# Designing a nanobody against the Sickie CH domain

The target is the calponin-homology (CH) domain of the protein Sickie from Drosophila melanogaster.

Target sequence: RDYAEIYTDWANYYLERAKSKRKVTDLSADCRDGLLLAEVIEAVTSFKVPDLVKKPKNQQQMFDNVNSCLHVLRSQSVGGLENITTNDICAGRLKAVLALFFALSRFKQ

Starting nanobody, numbered sequentially along the chain: QLQLVESGGGLVQAGGSMRLSCAASRNVEVPYDGWHRQAPGKQRELVAKIMKTKITHADSVKGRFTISRDNTKNTVYLQMNSLKVEDTAVYYCAAHFFPEYSSYWGQGTQVTVSS

The predicted pose of the binder on its target:
Amino acid sequence: RDYAEIYTDWANYYLERAKSKRKVTDLSADCRDGLLLAEVIEAVTSFKVPDLVKKPKNQQQMFDNVNSCLHVLRSQSVGGLENITTNDICAGRLKAVLALFFALSRFKQ
Amino acid sequence: QLQLVESGGGLVQAGGSMRLSCAASRNVEVPYDGWHRQAPGKQRELVAKIMKTKITHADSVKGRFTISRDNTKNTVYLQMNSLKVEDTAVYYCAAHFFPEYSSYWGQGTQVTVSS
């Protein structure tokens, strides 16, 4: 229940260290367009997420961004992503977003 | 498995100081560490917590207690100054680790403040 606060703080730590102008204020909602998530991924892992739509105008473009994020993580063998779908993240489903950040933080270790 | 070991507790006179330590058995990045305490007949309460960018102390200990972390030693500290008899409790450290979504708890260390 407090995990959203913990991972929000965790993500913002890495964003600040990467000198990002972005801040997480609502973890699950802020991940829906894929852009913030891509910045967090790069800040934590140095993996660049390719082919991002920088000003997504519809749900398909947001889906494509999130899908690219998950694809990069899977291609780099980040474990724990088997039950996380692009649709779950785009829907702002907190349980799926927490599982994603859980997997990312484990990988960082 | 990760183990947390508290140390530094004991008997101290009111007005005195004491530092508690919580050593982790492995060098892992944790997004959250906390100190809790439980006085006889009371529920366990948060005393202080430390996350990556944020430190929070309970109102009852602000200005007197300070949580800190030394990542080179995998240790979290609780510096307790200006101790009061009501600070008497068993103190527990806790950490959240990403794999389980659960807290890991030490076995506790007794702090007794005498008047």
């Amino acid at each position: 229940r407090d995990y959203a606060e913990i991972y929000t703080d965790w993500a913002n730590y890495y964003l600040e260290r990467a000198k990002s102008k972005r801040k997480v204020t609502d973890l699950s909602a802020d991940c829906r367009d894929g852009l913030l998530l891509a910045e967090v991924i790069e800040a934590v892992t140095s993996f660049k997420v390719p082919d991002l739509v920088k000003k997504p105008k519809n749900q398909q473009q947001m889906f494509d961004n999130v899908n690219s994020c998950l694809h990069v993580l899977r291609s780099q063998s980040v474990g724990g992503l088997e039950n996380i779908t692009t649709n779950d993240i785009c829907a702002g489903r907190l349980k799926a977003v927490l599982a994603l950040f859980f997997a990312l933080s484990r990988f960082k270790q | 498995q990760l183990q947390l070991v508290e140390s530094g507790g004991g008997l101290v006179q009111a007005g005195g100081s004491m530092r508690l330590s919580c050593a982790a058995s492995r060098n892992v990045e944790v997004p959250y560490d906390g100190w809790h305490r439980q006085a006889p007949g009371k529920q366990r309460e948060l005393v202080a917590k430390i996350m990556k960018t944020k430190i929070t102390h309970a109102d009852s200990v602000k200005g007197r207690f300070t949580i800190s972390r030394d990542n080179t030693k995998n240790t979290v500290y609780l510096q307790m100054n200006s101790l009061k008899v009501e600070d008497t409790a068993v103190y527990y450290c806790a950490a959240h680790f990403f794999p389980e979504y659960s807290s890991y708890w030490g076995q506790g260390t007794q702090v007794t403040v005498s008047s």

Nothing here is measured in a lab: every structure and every outcome is a computed prediction.

## The CDR1 edge

Step 1 is V28W+E29L+P31L, in the binder's CDR1. V28 only grazes target Q109, E29 hydrogen-bonds to target Y14 and Q109, and P31 rests against target I6 and W10.

The variant ranks far lower than the starting design, which remains the incumbent. It cannot be placed reliably on the target, so its new contacts are unknown. Leucine cannot make glutamate's side-chain hydrogen bonds, which may be part of the cost.

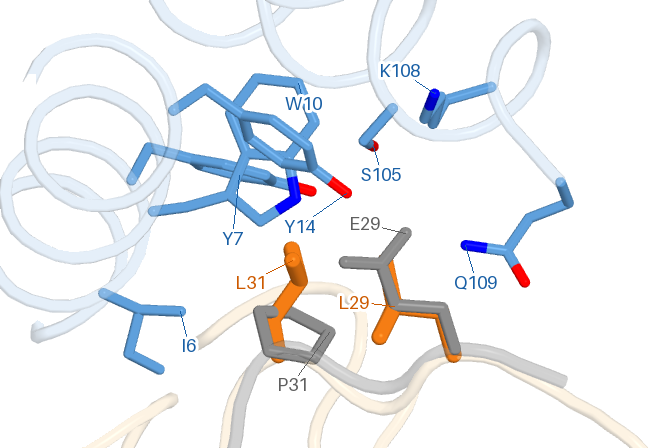
E29L and P31L overlaid on the incumbent's pose, with old side chains in gray, new ones in orange, and target residues including I6, W10, Y14 and Q109 in blue. Only one of the repeated predictions is pictured each time, with dashes for its possible hydrogen bonds; the discussion ignores those that don't recur across predictions.

## CDR2 and CDR3 against the target helices

Step 2 makes T53R+H96F+F98P. In CDR2, T53 hydrogen-bonds to target D9 through both backbone and side chain, and touches target Y13. In CDR3, H96 lies against target Y3 and I6, and F98 against target F102, R106 and Q109.

These edits are expected to hurt badly, and no dependable binding mode emerges. A long arginine may be unable to reproduce threonine's short hydrogen bond, though either CDR3 edit could also contribute.

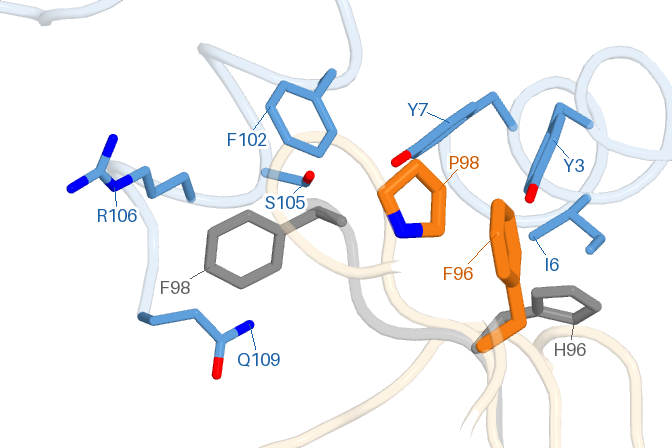
F98P and H96F overlaid on the incumbent's pose, near target Y3, I6, F102 and R106.

Step 3, M51K+K52F, is confined to CDR2. M51 sits against target E5, I6 and D9. K52 lies along target W10 and Y13, with its backbone bonded to target D9.

The pair scores far below the incumbent, and its position is uncertain. Despite the nearby acids, lysine at 51 may pay a price for burying its charge beside target I6.

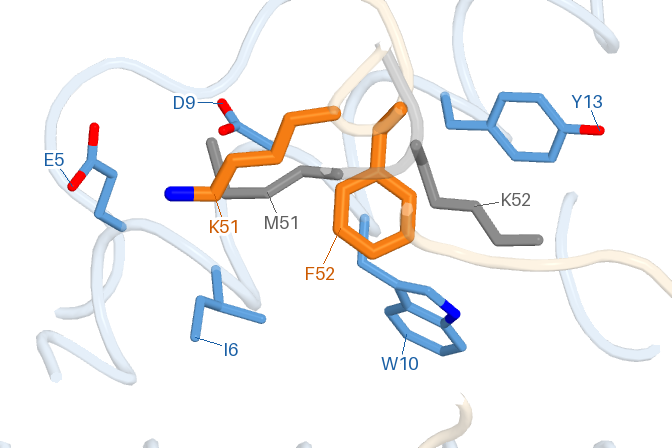
K52F and M51K with target E5, I6, D9, W10 and Y13.

Step 4 tries K54V+F97P. Binder K54 only brushes target D9, and binder F97 has similarly faint contact with target F102.

The design ranks much lower, with no trustworthy placement. The old contacts do not explain so large a loss. Removing a positive charge near an acid, or constraining the CDR3 backbone with proline, might be responsible.

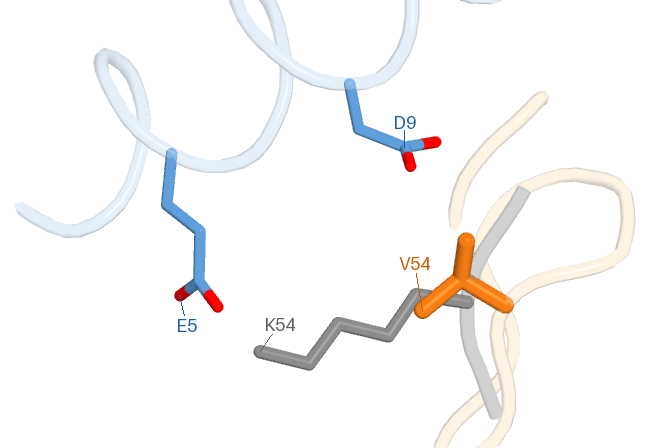
K54V superimposed on the incumbent's pose beside target E5 and D9.

Step 5 alters CDR3 with F98M+E100D+S102F. F98 contacts target F102, R106 and Q109, E100 has no steady partner, and the backbone of S102 hydrogen-bonds to target Y3.

The result scores well below the incumbent and yields no reliable complex. A backbone bond needs a close approach, which a bulky ring at binder position 102 could obstruct.

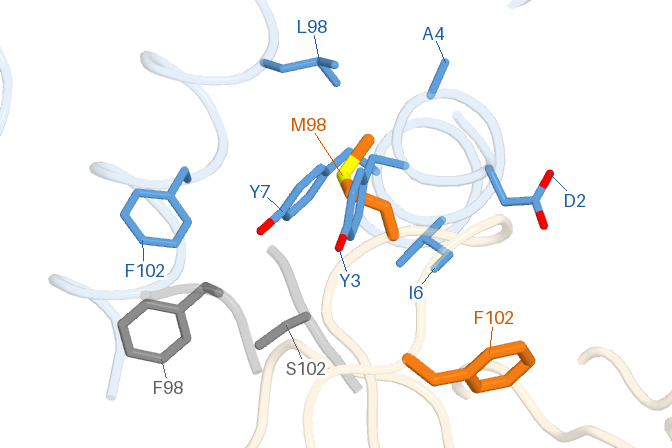
F98M and S102F laid onto the incumbent's pose, with target Y3, Y7, L98 and F102.

Step 6, Y32Q+T53R+P99G, spans all three binder loops. Y32 touches target I6, T53 bonds to target D9, and P99 leans on target F102.

The combination is expected to hurt greatly, and its contacts cannot be read. Besides losing the threonine hydroxyl, it gives up an aromatic ring and may loosen CDR3 with a flexible glycine.

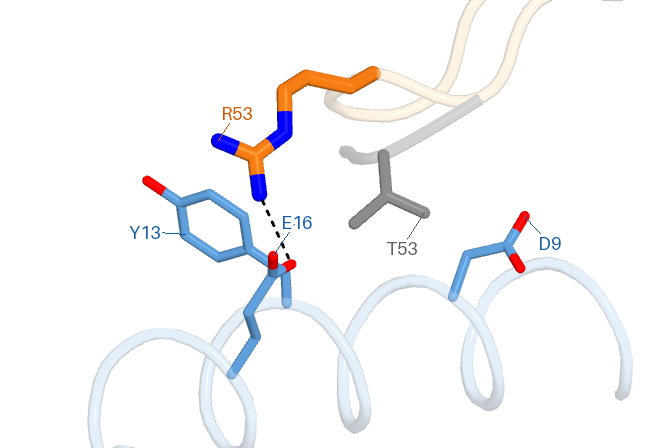
T53R with target D9, Y13 and E16.

Step 7 rewrites CDR2 as M51I+T53E+K54N. All three original residues meet target D9: M51 by packing, T53 by hydrogen bonds and packing, and K54 only faintly.

This variant also ranks far lower, without a settled position. Adding an acid while removing a lysine makes the loop more negative, probably a poor match for target E5 and D9.

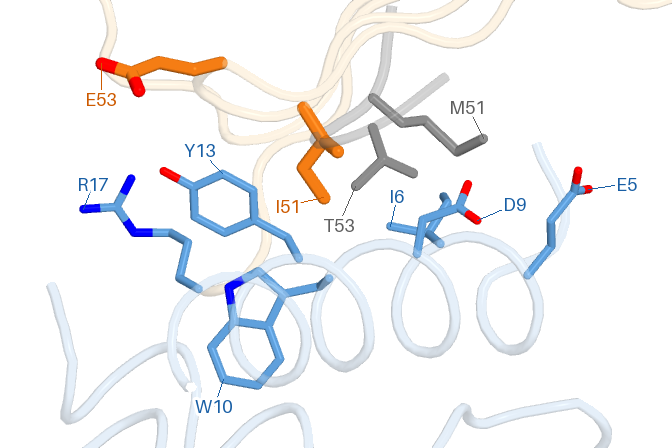
M51I and T53E among target E5, I6, D9, Y13 and R17.

Step 8 pairs K52V+F98Q. Binder K52 stretches across target W10 and Y13, while binder F98 covers target F102, R106 and Q109.

The design scores far below the incumbent, leaving its geometry in doubt. Valine is short and glutamine polar, so both patches may lose nonpolar contact.

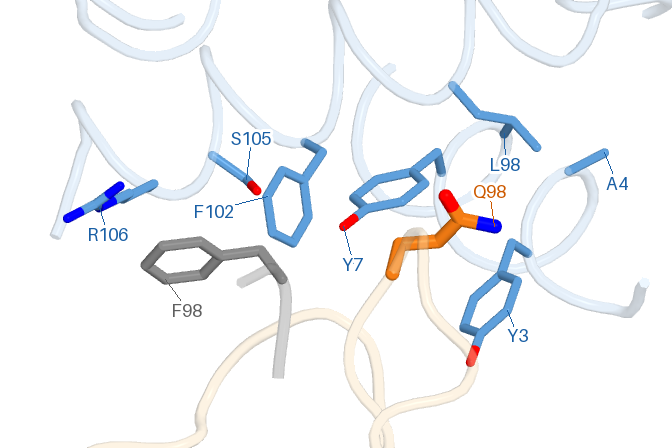
F98Q overlaid on the incumbent's pose, near target Y7, F102, S105 and R106.

Step 9 is M51N+T53R. M51 nestles against target E5, I6 and D9, and T53 against target D9 and Y13.

Together they are expected to hurt severely, and no clear complex is predicted. Arginine opposite an aspartate looks attractive, but close fit may matter more here than opposite charge. Asparagine also lacks methionine's nonpolar reach.

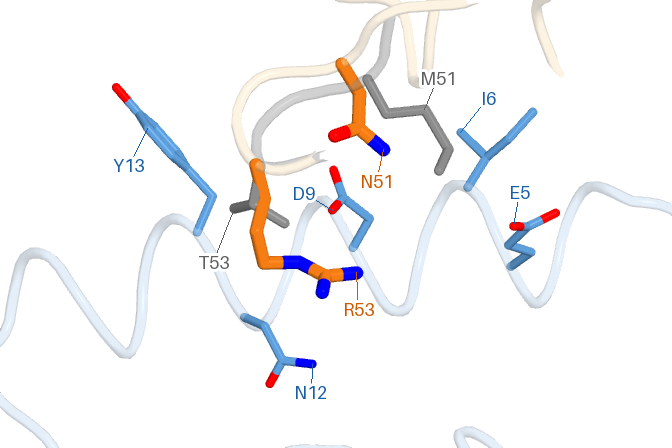
T53R and M51N placed on the incumbent's pose, with target E5, I6, D9, N12 and Y13.

Step 10 combines T53R+F98L, replacing the binder's hydroxyl at target D9 and its ring against target F102, R106 and Q109.

The variant ranks much lower and cannot be positioned with confidence. Leucine keeps position 98 hydrophobic, so suspicion falls on the recurring T53R, although that edit is not isolated.

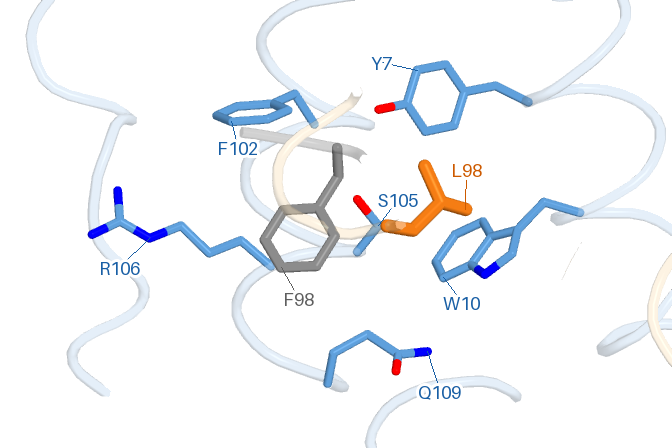
F98L with target Y7, W10, F102, R106 and Q109.

Step 11 makes K52F+P99A. Binder K52 lies on target W10 and Y13 and has a backbone bond to target D9. Binder P99 touches target F102.

This design scores above the incumbent and replaces it, carrying both edits forward. F52 keeps the lysine's contacts, and A99 now meets target R106 and Q109. Binder H96 gains contact with target R1 and a hydrogen bond to target Y3. Binder F98 leaves target F102 and reaches target I6, while binder P31 loses target W10.

A phenyl ring plausibly suits the aromatic patch, and alanine may let CDR3 resettle. Neither edit earns the credit alone, but K52F is evidently acceptable here, which points toward M51K as the trouble in step 3.

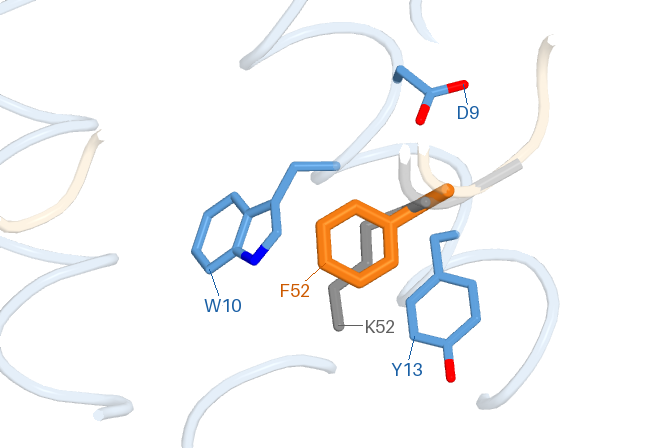
K52F beside target D9, W10 and Y13.

## The target's N-terminus and neighboring helices

Step 12 applies T53K+S103Y to the new incumbent. T53 still bonds to target D9 and touches target Y13, and S103 hydrogen-bonds to target R1.

The variant ranks far lower, with no credible placement. Arginine, glutamate and lysine at 53 have now all accompanied large losses, suggesting that a long charged side chain fits poorly whatever its sign.

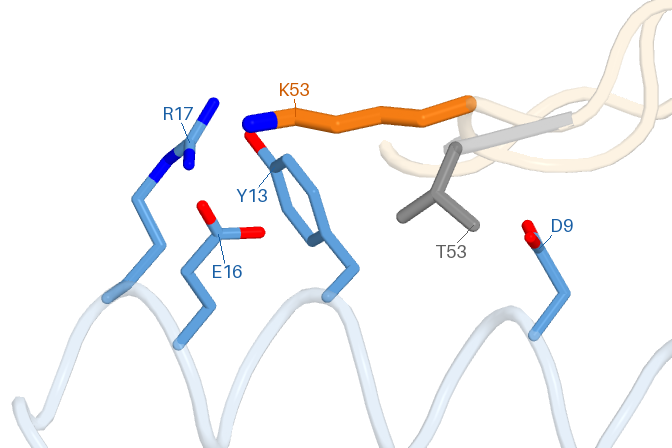
T53K overlaid on the incumbent's pose, with target D9, Y13, E16 and R17.

Step 13 tries F97T+A99Q+S103Y in CDR3. F97 has no consistent target contact, A99 sits against target R106 and Q109, and S103 bonds to target R1.

These edits are expected to hurt, though less than those of step 12. T97 still lacks a partner, and Q99 hydrogen-bonds to target Q109. Y103 only skims target R1, which also loses its contact with binder H96. The new bond may not repay the looser hold on that arginine. Since S103Y permits a defined complex here, T53K seems the likelier cause of the previous collapse.

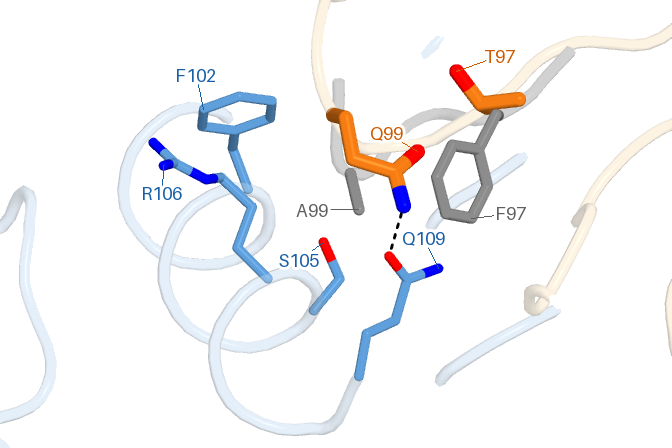
A99Q and F97T with target F102, S105, R106 and Q109.

Step 14 is V30D+K54R+F98P. Binder V30 makes no steady contact. In this incumbent, K54 has a salt bridge to target E5 and a backbone bond to target D9, while F98 lies among target Y3, I6, Y7, W10 and S105.

The design ranks far higher and becomes the incumbent, with all three edits kept. R54 forms salt bridges to target D9 and E16 and lies against target Y13, though it also nears the like charge of target K23. P98 fits against target Y7 and W10, and its backbone hydrogen-bonds to target Y7 and S105. D30 finds no steady partner. Elsewhere, target D9 gains a hydrogen bond from binder Y32 and a salt bridge from binder K49. Binder E29, P31 and M51 lose contacts with target Y14, I6 and E5, respectively.

Arginine's broad charged group may suit the paired acids, and proline may hold the backbone ready for bonding. Their separate effects are unknown. F98P also appears in the losing step 2, so an edit cannot be judged apart from its company.

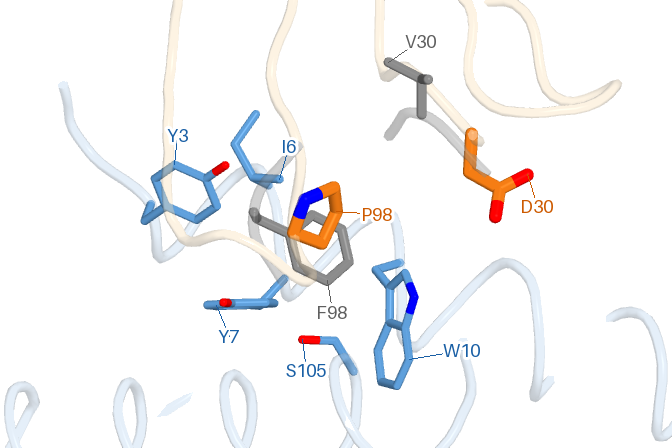
F98P and V30D with target Y3, I6, Y7, W10 and S105.

## The surface around target Y3 and I6

Step 15 introduces M51S+H96F+S103D. Binder M51 now rests on target W10, H96 contacts target I6, and S103 lightly touches target R1 and Y3.

The variant scores far below the incumbent, and its placement is unresolved. Any attraction between aspartate and target R1 appears insufficient to offset the other changes.

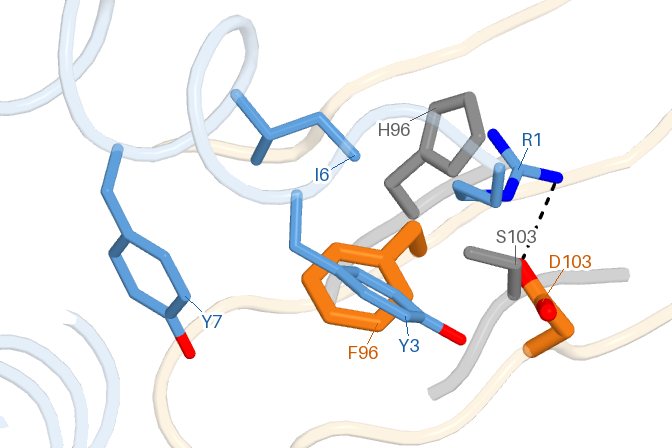
H96F and S103D near target R1, Y3, I6 and Y7.

Step 16 tests M51S+H96F, changing the same contacts with target W10 and I6 while leaving binder S103 alone.

This pair is also expected to hurt greatly and gives no reliable complex, so the loss does not require S103D. Serine may be too small to cover target W10, or phenylalanine may fit poorly where the smaller, polar histidine sits.

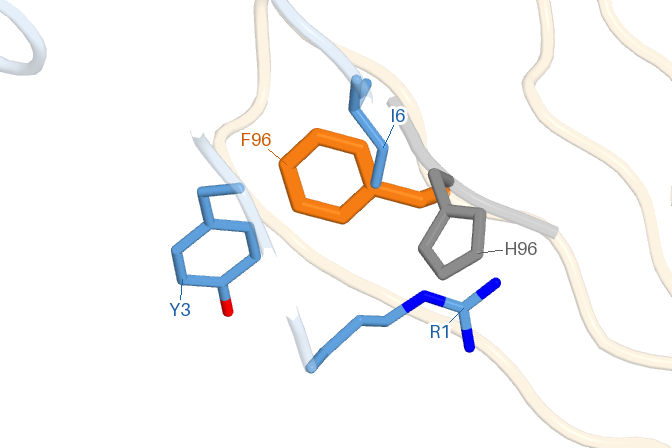
H96F beside target R1, Y3 and I6.

Step 17 makes H96F+F97I+Y101E in CDR3. H96 touches target I6, the backbone of F97 bonds to target Y3, and Y101 nests among target Y3, Y7 and F102.

The design ranks much lower, with no interpretable contacts. Putting a carboxylate into an aromatic cluster is probably costly, and H96F is again a suspect.

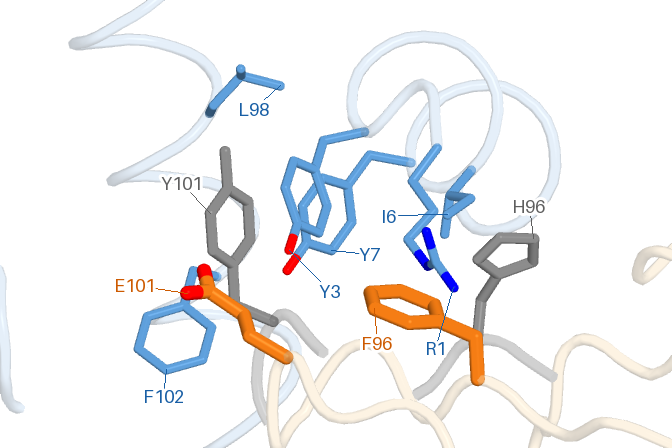
Y101E and H96F with target Y3, I6, Y7, L98 and F102.

## The whole interface

The best design is that of step 14. It carries V30D+K52F+K54R+F98P+P99A, ranks far higher than the start, and has a confidently predicted interface.

Final sequence: QLQLVESGGGLVQAGGSMRLSCAASRNVEDPYDGWHRQAPGKQRELVAKIMFTRITHADSVKGRFTISRDNTKNTVYLQMNSLKVEDTAVYYCAAHFPAEYSSYWGQGTQVTVSS

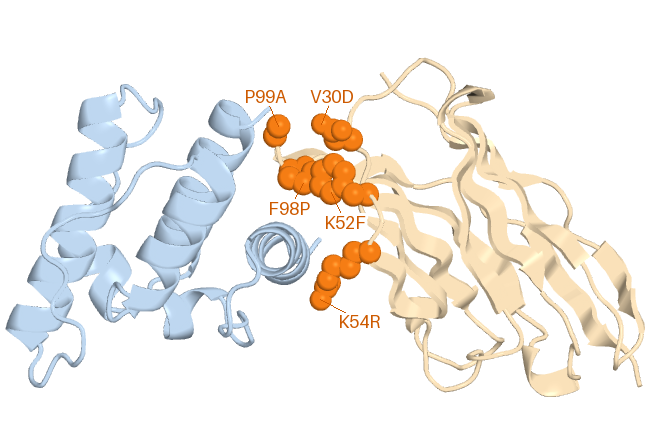
The final complex, with the target in pale blue, the binder in pale orange, and side chains that differ from the start as orange spheres.

At the acidic patch of target E5, D9 and E16, the predictions favor well-placed positive charges and hydrogen-bond donors, supplied by binder K49, R54 and Y32. Alongside, they favor nonpolar cover, with binder M51 on target W10 and binder F52 on target Y13.

In CDR3, they favor compact side chains at 98 and 99: proline against target Y7 and W10, and alanine against target S105, R106 and Q109. Binder H96 covers target I6, and the aromatic Y101 joins target Y3, Y7 and F102. The backbones of binder F97, P98 and S102 supply hydrogen bonds, so loop shape probably matters too.

The predictions disfavor designs with a long charged residue in place of binder T53, a replacement for M51, phenylalanine at 96 or an acid at 101. Each of these cautions is an inference from edits made in combination.